Antibody substitutions against a DUF6922 domain-containing protein

The target is a DUF6922 domain-containing protein from Bacteroidota.

Target sequence: MEKNKIWFIHRILEYGLLRDWVFILKKYGIDEIAQIAINLKDLDKKTISLISVLSGVPKENFLCYNTEASNQKHWNLKKVNE

Starting antibody Fv, with heavy (HC) and light (LC) chains each numbered sequentially: VH: QVQLQQSGPELVRPGASVKMSCKASGYDFLYSLMHWVKQRPGQALEWIGMIFPKSGSITLNQKFRGKATLNVDKSSNTAYMQLSSLTSEDSAVYYCARQYRGKIYWGQGTTLTVSS VL: DIQMTQSPASLSASVGETVTITCRASENINDYLTWYQQKQGKSPQLLVYNANDLAEGVPSRFSGSGSGTQFSLKINSLQPEDFGGYFCQHSFSDPYTFGGGTKLEVK

The two are predicted to dock like this:
């Protein structure tokens, strides 16, 4: 159940529609989403910014902030060249 | 500099409770998960649980339900763990550990000895 | 709970040798795996996080690899300071279980 929660939240943060986001916010609350999200490897910059604004957790605390993954343009170039 | 300073060694009798502390400095205490880990000699480390200091939300290993209680004091940047109903099986080194962007930073450990 | 099976439990090697330690997860943990070194009487120290990312200050002779259920820590050209304890931990889901550890001893 707990491993399914982390996976489920991660998938919705990556690929979810607005309705999916509303669902997890209502079900889990922003604090639980944030504590999971700060340690996820693959979140884009817009998702990090949105969760940071909603939770009050500074962007600097996110695993992906100001790294290869959080720099979308840099990330895409790496994939093309490989 | 990130530092996790744990409270000193404890020698206690069976049946007692003990409360140990982990004082954090050099980072934003509120926004990093704080973990607690048990290490007995010759045994694998055991994850006790974690607390998110911002919300006070606790995730506890089922094996430690009724044994361990986690708390934080936001004003002093200190995490606490209380162990209750102590037995000799609780004799171990206990670590706090900060999870930050995939990385784990450990305190120096608190030795608990439960002896009759 | 996800079980972490670490092997070997103990390993003897000489300075200059290359050694490999493995961890197997009972379920897919993607790349949420961490390797630690622990010298006797000391707290654990981070070596590798996210399965293959070397922690700051860790020598490049250390490398992690794997994903899913099979993971390895490789130490090229062992140095005297590399002898000690090693263990893995997953952070995929609670409880965040540890491998049983590997004691790396000088031959």
């Amino acid at each position: 159940m707990e491993k399914n929660k982390i996976w489920f939240i991660h998938r919705i943060l990556e690929y979810g529609l607005l309705r999916d986001w509303v669902f997890i916010l209502k079900k889990y609350g922003i604090d639980e989403i944030a504590q999971i999200a700060i340690n996820l490897k693959d979140l884009d910059k817009k998702t990090i910014s949105l969760i940071s604004v909603l939770s009050g957790v500074p962007k600097e605390n996110f695993l992906c902030y100001n790294t290869e993954a959080s720099n979308q343009k840099h990330w895409n170039l790496k994939k093309v060249n490989e | 500099q990130v530092q996790l300073q744990q409270s000193g060694p404890e020698l206690v009798r069976p049946g007692a409770s003990v409360k140990m502390s982990c004082k954090a400095s050099g980072y934003d205490f509120l926004y990093s998960l704080m973990h607690w880990v048990k290490q007995r000699p010759g045994q694998a480390l055991e994850w006790i649980g974690m607390i998110f200091p911002k919300s006070g939300s606790i995730t506890l290993n089922q094996k430690f339900r009724g044994k361990a209680t986690l708390n934080v004091d936001k004003s002093s940047n200190t995490a606490y763990m209380q162990l209750s109903s102590l037995t000799s099986e609780d004799s171990a080194v206990y670590y706090c550990a900060r999870q930050y962007r995939g990385k784990i930073y450990w305190g120096q450990g608190t030795t608990l000895t439960v002896s009759s | 709970d996800i079980q972490m099976t670490q092997s070997p439990a103990s390993l003897s090697a000489s300075v200059g040798e290359t050694v490999t330690i493995t961890c197997r997860a009972s379920e897919n943990i993607n790349d949420y795996l961490t390797w630690y070194q622990q010298k006797q009487g000391k707290s654990p120290q981070l070596l590798v996080y996210n399965a293959n990312d070397l922690a700051e200050g860790v020598p490049s002779r250390f490398s992690g690899s794997g994903s899913g259920t099979q993971f390895s820590l490789k130490i090229n050209s062992l140095q005297p300071e590399d002898f000690g304890g090693y263990f893995c931990q997953h952070s995929f889901s609670d409880p965040y279980t540890f491998g049983g550890g590997t004691k790396l001893e000088v031959k």

All structures and effects here are computed predictions, with no lab measurement behind them.

Round 1. HC Tyr100 bonds to the target's Glu60 backbone and packs against Asn61; LC Tyr32 grazes target His10 and Asn39 to Lys41. Weaker or stronger: the binder with HC Y100R + LC Y32F? Prediction: Far weaker. No reliable binding arrangement emerges, and either substitution could be responsible. The starting design remains the parent.

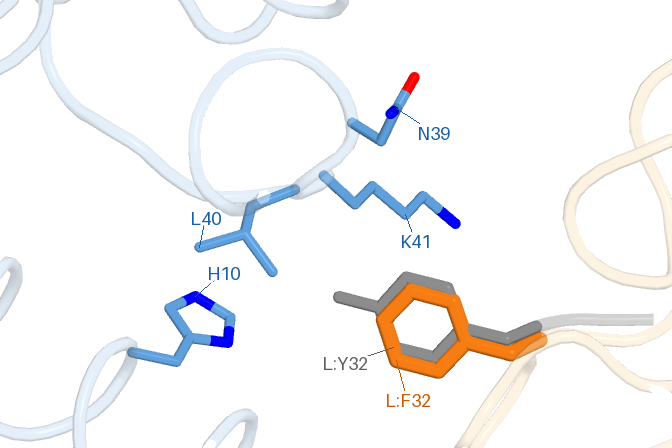
LC Y32F near target His10, Asn39, Leu40 and Lys41, with the old side chain gray, the new one orange and the target blue. Only one of the repeated predictions is pictured each time, with dashes for its possible hydrogen bonds; a bond that most other predictions lack is treated as absent in the text.

Round 2. HC Tyr31 rests on target Val57, Pro58 and Asn61, and LC Asn50 on Lys41. Is HC Y31E + LC N50R likely to strengthen binding? Prediction: No, it probably weakens it greatly. The complex becomes uncertain. Glutamate may suit that largely nonpolar patch poorly, or arginine may repel the lysine.

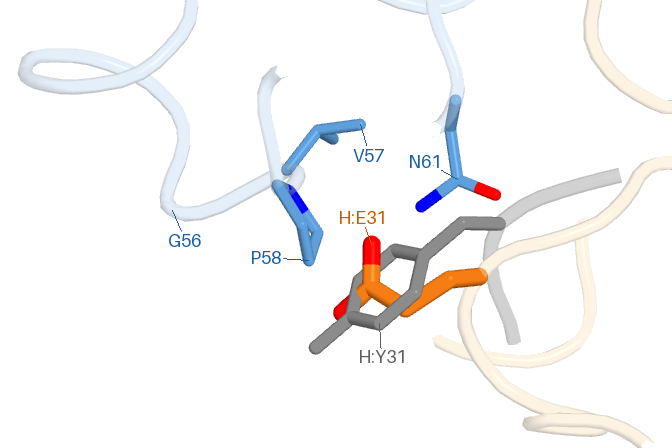
HC Y31E near target Gly56, Val57, Pro58 and Asn61.

Round 3. HC Arg101 bonds to the target backbone at Phe62 and Tyr65 and lies against Phe62 and Leu63; LC Ser91 has no stable contact. True or false: HC R101N + LC S91N would cost the binder some binding. Prediction: False; it gains binding, and this becomes the parent. The antibody shifts, with HC Asn101 hydrogen-bonding to target Glu60 and Asn66, and the LC Asn91 backbone to Lys41. The new fit apparently outweighs losing LC Glu27's salt bridge to target Lys3.

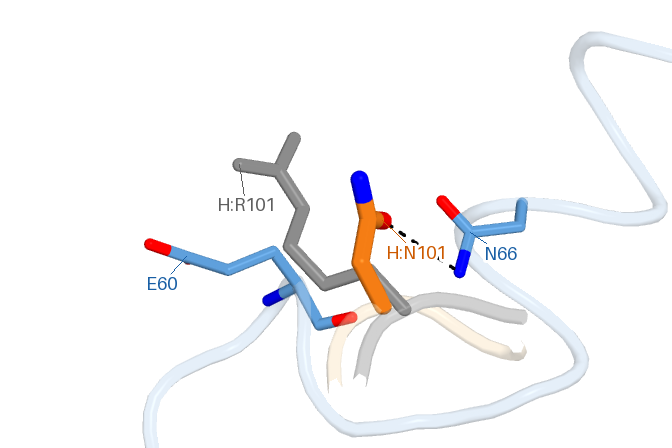
HC R101N with target Glu60 and Asn66.

Round 4. HC Leu33 now packs against target Ile38. Weaker or stronger: the binder with HC L33F? Prediction: Far weaker. No dependable complex forms, suggesting too little room for a rigid ring beside this target helix.

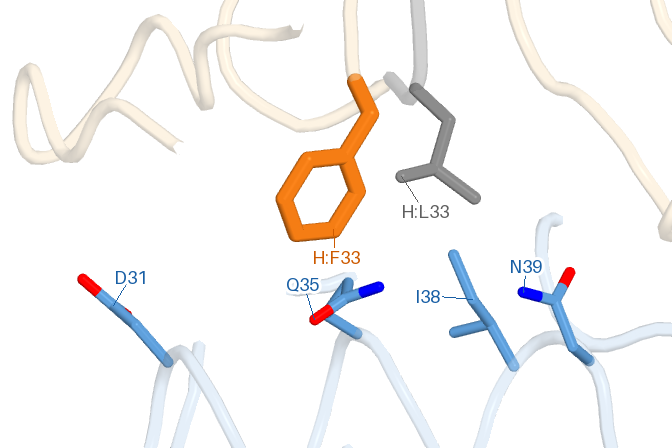
HC L33F near target Asp31, Gln35, Ile38 and Asn39.

Round 5. HC Gly102 skims target Leu63 and Asn66, while LC Tyr96 hydrogen-bonds to Asn39. Is HC G102D + LC Y96W likely to strengthen binding? Prediction: No, probably neutral, so the parent stays. HC Asp102 bonds to target Asn66, but LC Trp96, lacking the hydroxyl, loses Asn39. Gain and loss may cancel.

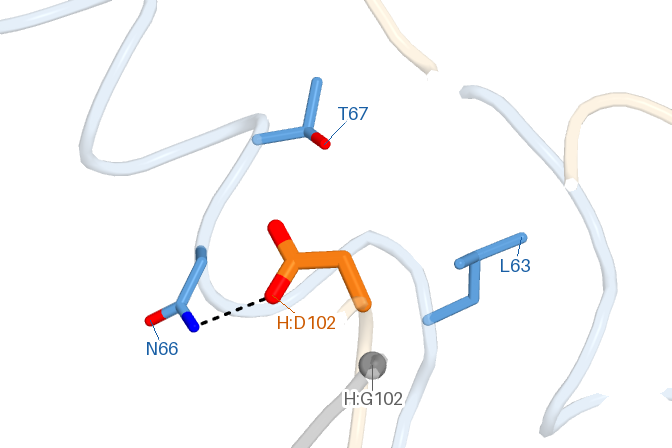
HC G102D near target Leu63, Asn66 and Thr67.

Round 6. HC Ser55 hydrogen-bonds to target Gln35. True or false: HC S55T would cost the binder some binding. Prediction: True, binding is lost. Threonine keeps that bond and adds packing against target Asp31, so the contacts do not explain the decline.

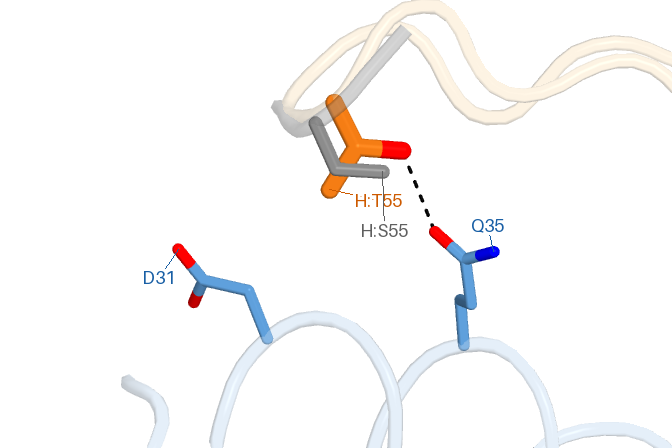
HC S55T with target Asp31 and Gln35.

Round 7. HC Phe52 covers target Asp31, Gln35, Ile38 and Val57, while HC Gly102 brushes Leu63 and Asn66. Weaker or stronger: the binder with HC F52L + G102Q? Prediction: Weaker. The antibody moves, and HC Gln102 bonds to the target's Leu63 backbone, but HC Leu52 reaches only Gln35 and Ile38. Losing the ring's broad coverage is a plausible cause.

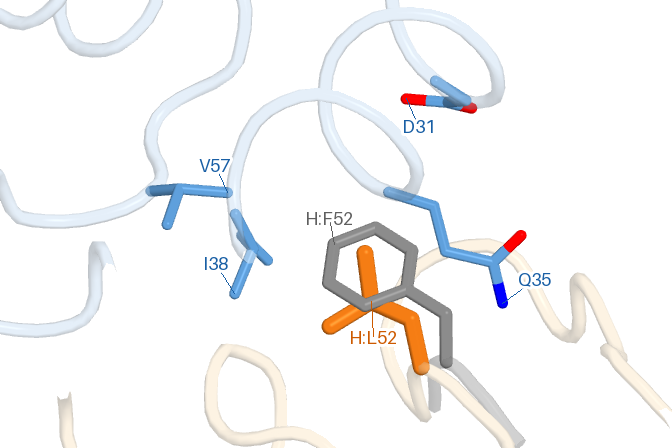
HC F52L near target Asp31, Gln35, Ile38 and Val57.

Round 8. HC Ile58 makes no lasting contact; LC Tyr32 packs against target Lys41 and Leu63 and bonds to Thr67. Is HC I58L + LC Y32N likely to strengthen binding? Prediction: No, it probably weakens it. HC Leu58 stays uninvolved, LC Asn32 hardly reaches the target, and LC Phe92 loses its backbone bond to target Lys41. Asparagine seems too small to replace the ring.

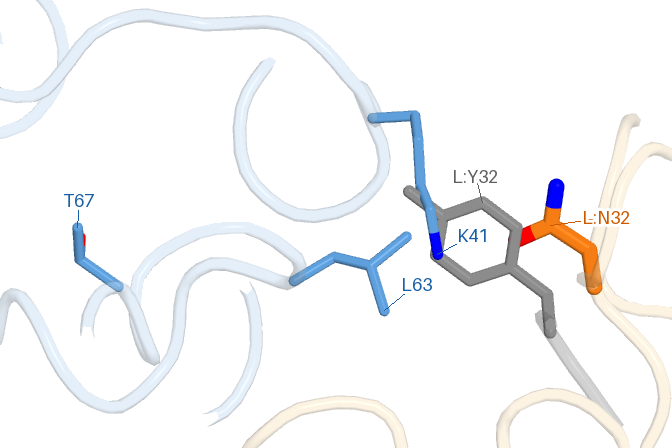
LC Y32N near target Lys41, Leu63 and Thr67.

Round 9. HC Tyr100 lies against target Glu60 and Asn61, and LC Asn52 hydrogen-bonds to Lys73. True or false: HC Y100Q + LC N52Q would cost the binder some binding. Prediction: True, and the loss is large. The HC glutamine merely grazes target Asn61, and the LC glutamine Leu77. Both lost aromatic packing and the broken lysine bond may contribute.

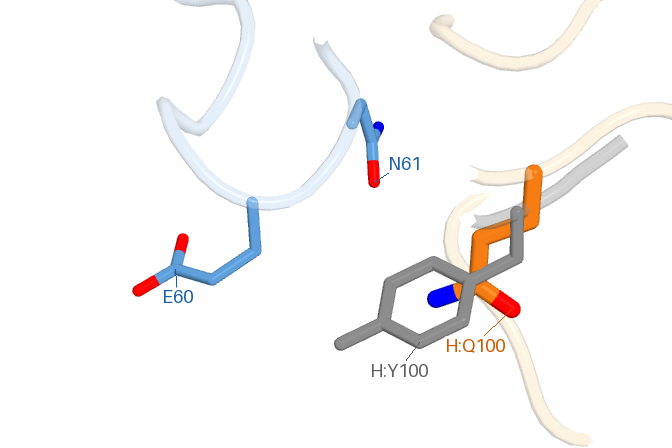
HC Y100Q near target Glu60 and Asn61.

Round 10. LC Tyr32 contacts target Lys41, Leu63 and Thr67, and LC Tyr96 bonds to Asn39. Weaker or stronger: the binder with LC Y32Q + Y96H? Prediction: Weaker. LC Gln32 keeps only target Lys41, and LC His96 has no stable partner. Tyrosine's reach and hydroxyl may matter at either site.

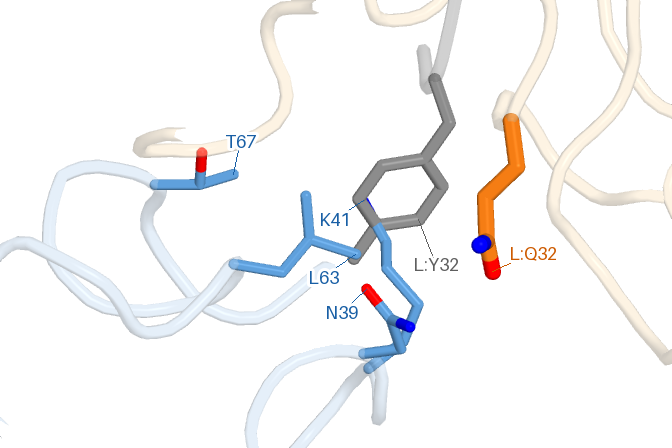
LC Y32Q near target Asn39, Lys41, Leu63 and Thr67.

Round 11. LC Asp94 has no consistent target contact in the parent. Is LC D94Y likely to strengthen binding? Prediction: Yes, likely, and it is carried forward. Tyrosine packs against target Ile6 and hydrogen-bonds to Asn39. A ring tipped with a hydroxyl seems well suited to these nonpolar and polar neighbors.

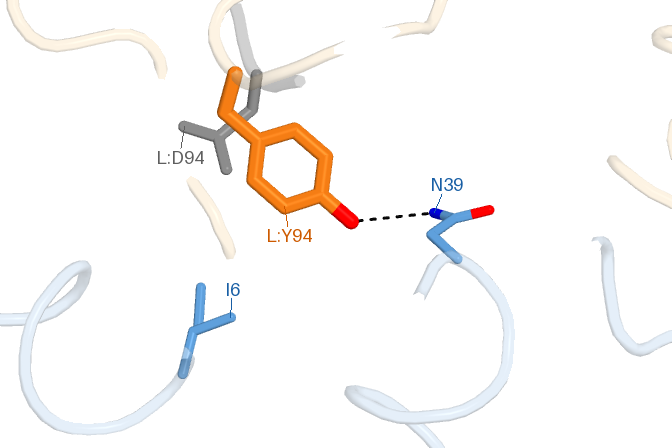
LC D94Y with target Ile6 and Asn39.

Round 12. HC Leu33 sits against target Ile38, and LC Phe92 only brushes Lys41. True or false: HC L33W + LC F92E would cost the binder some binding. Prediction: True, much binding is lost. No convincing complex remains. Crowding at HC 33 would agree with round 4, though the glutamate may share the blame.

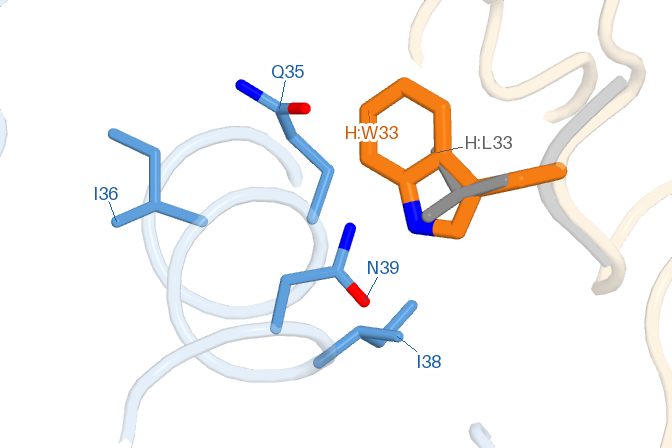
HC L33W near target Gln35, Ile36, Ile38 and Asn39.

Round 13. HC Ile104 makes no regular target contact, and LC Phe92 skims target Lys41. Weaker or stronger: the binder with HC I104T + LC F92W? Prediction: Stronger, and both join the parent. LC Trp92 packs against target Lys41 and bonds to it through its own backbone. The larger ring plausibly supports lysine's long side chain, although an indirect effect of HC Thr104, which has no stable contact, remains possible.

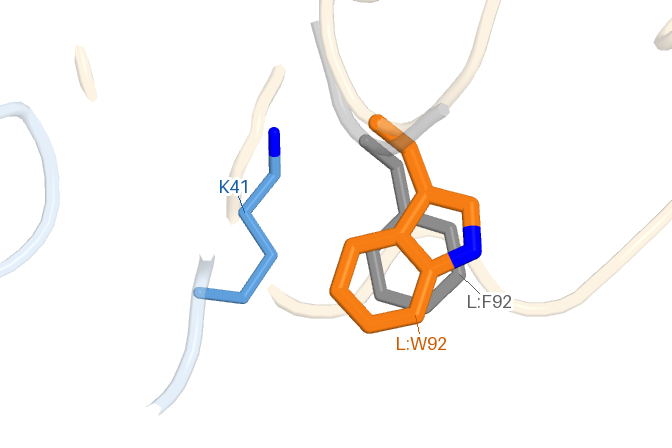
LC F92W with target Lys41.

Round 14. Neither HC Ile58 nor LC Asp31 holds a contact in the parent. Is HC I58A + LC D31I likely to strengthen binding? Prediction: Yes, likely, and both are kept. LC Ile31 packs against target Ser70. HC Ala58 only grazes target Gln35, but HC Ser55 and the HC Ser57 backbone gain bonds to that glutamine. Added packing, a better-seated HC loop or both could explain the gain.

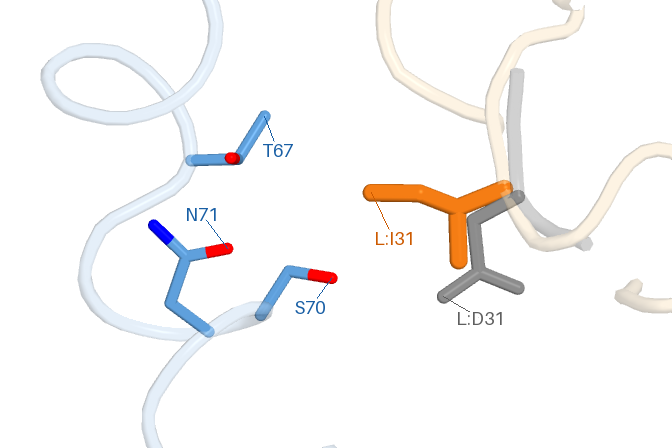
LC D31I near target Thr67, Ser70 and Asn71.

Round 15. HC Asn101 rests against target Glu60, and its backbone bonds to Asn61. True or false: HC N101H would cost the binder some binding. Prediction: False; binding is retained at about the same level, and the parent stays. Histidine keeps target Asn61, packs against Leu63 and bonds to the Leu63 and Tyr65 backbone, perhaps just offsetting the lost Glu60 packing.

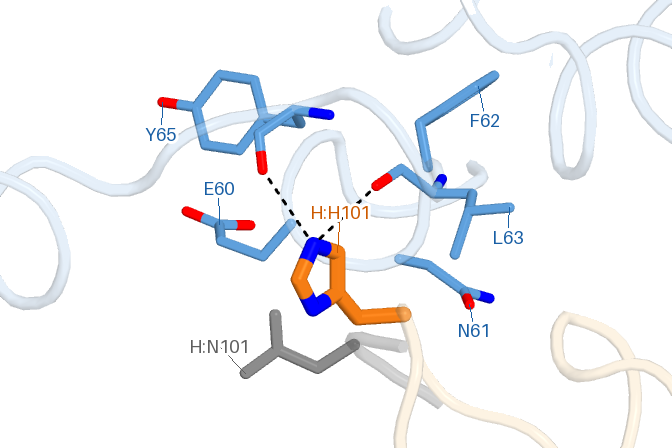
HC N101H near target Glu60, Asn61, Phe62, Leu63 and Tyr65.

The best design comes from round 14 and carries HC I58A + R101N + I104T and LC D31I + S91N + F92W + D94Y. It is predicted to bind far better than the start, with a confidently modelled interface.

Final sequence: VH: QVQLQQSGPELVRPGASVKMSCKASGYDFLYSLMHWVKQRPGQALEWIGMIFPKSGSATLNQKFRGKATLNVDKSSNTAYMQLSSLTSEDSAVYYCARQYNGKTYWGQGTTLTVSS VL: DIQMTQSPASLSASVGETVTITCRASENINIYLTWYQQKQGKSPQLLVYNANDLAEGVPSRFSGSGSGTQFSLKINSLQPEDFGGYFCQHNWSYPYTFGGGTKLEVK

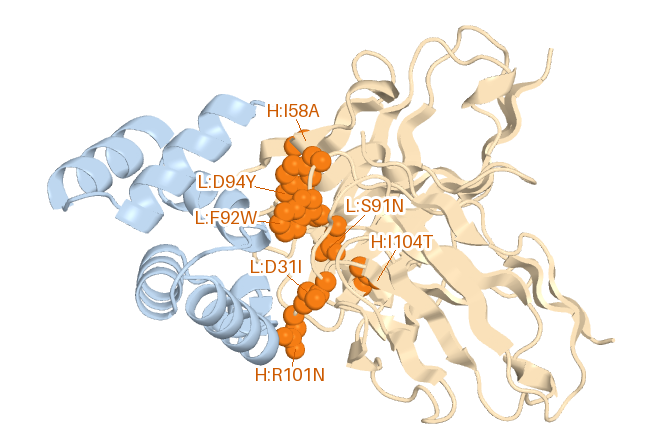
The final complex, with the target pale blue, the binder pale orange and substituted side chains as orange spheres.

What does this target want? Along its helical Asp31, Gln35 and Ile38 face, the predictions favor HC Lys54 for a salt bridge, Ser55 and Ser57 for hydrogen bonds, and Phe52 and Leu33 for packing. Around target Val57, Glu60 and Asn61, they favor HC Tyr31 and Tyr100, with asparagine or histidine at HC 101. Target Asn39 takes hydrogen bonds from HC Gln99 and LC Tyr94 and Tyr96, with LC Tyr94 also covering Ile6. Target Lys41 meets the rings of LC Tyr32 and Trp92 and the LC Asn91 backbone, while LC Ile31 reaches Ser70.

The predictions argue against large rings at HC 33 and threonine at HC 55. They also discourage replacing the aromatics at HC 31, 52 and 100 or LC 32, though that evidence comes only from paired substitutions.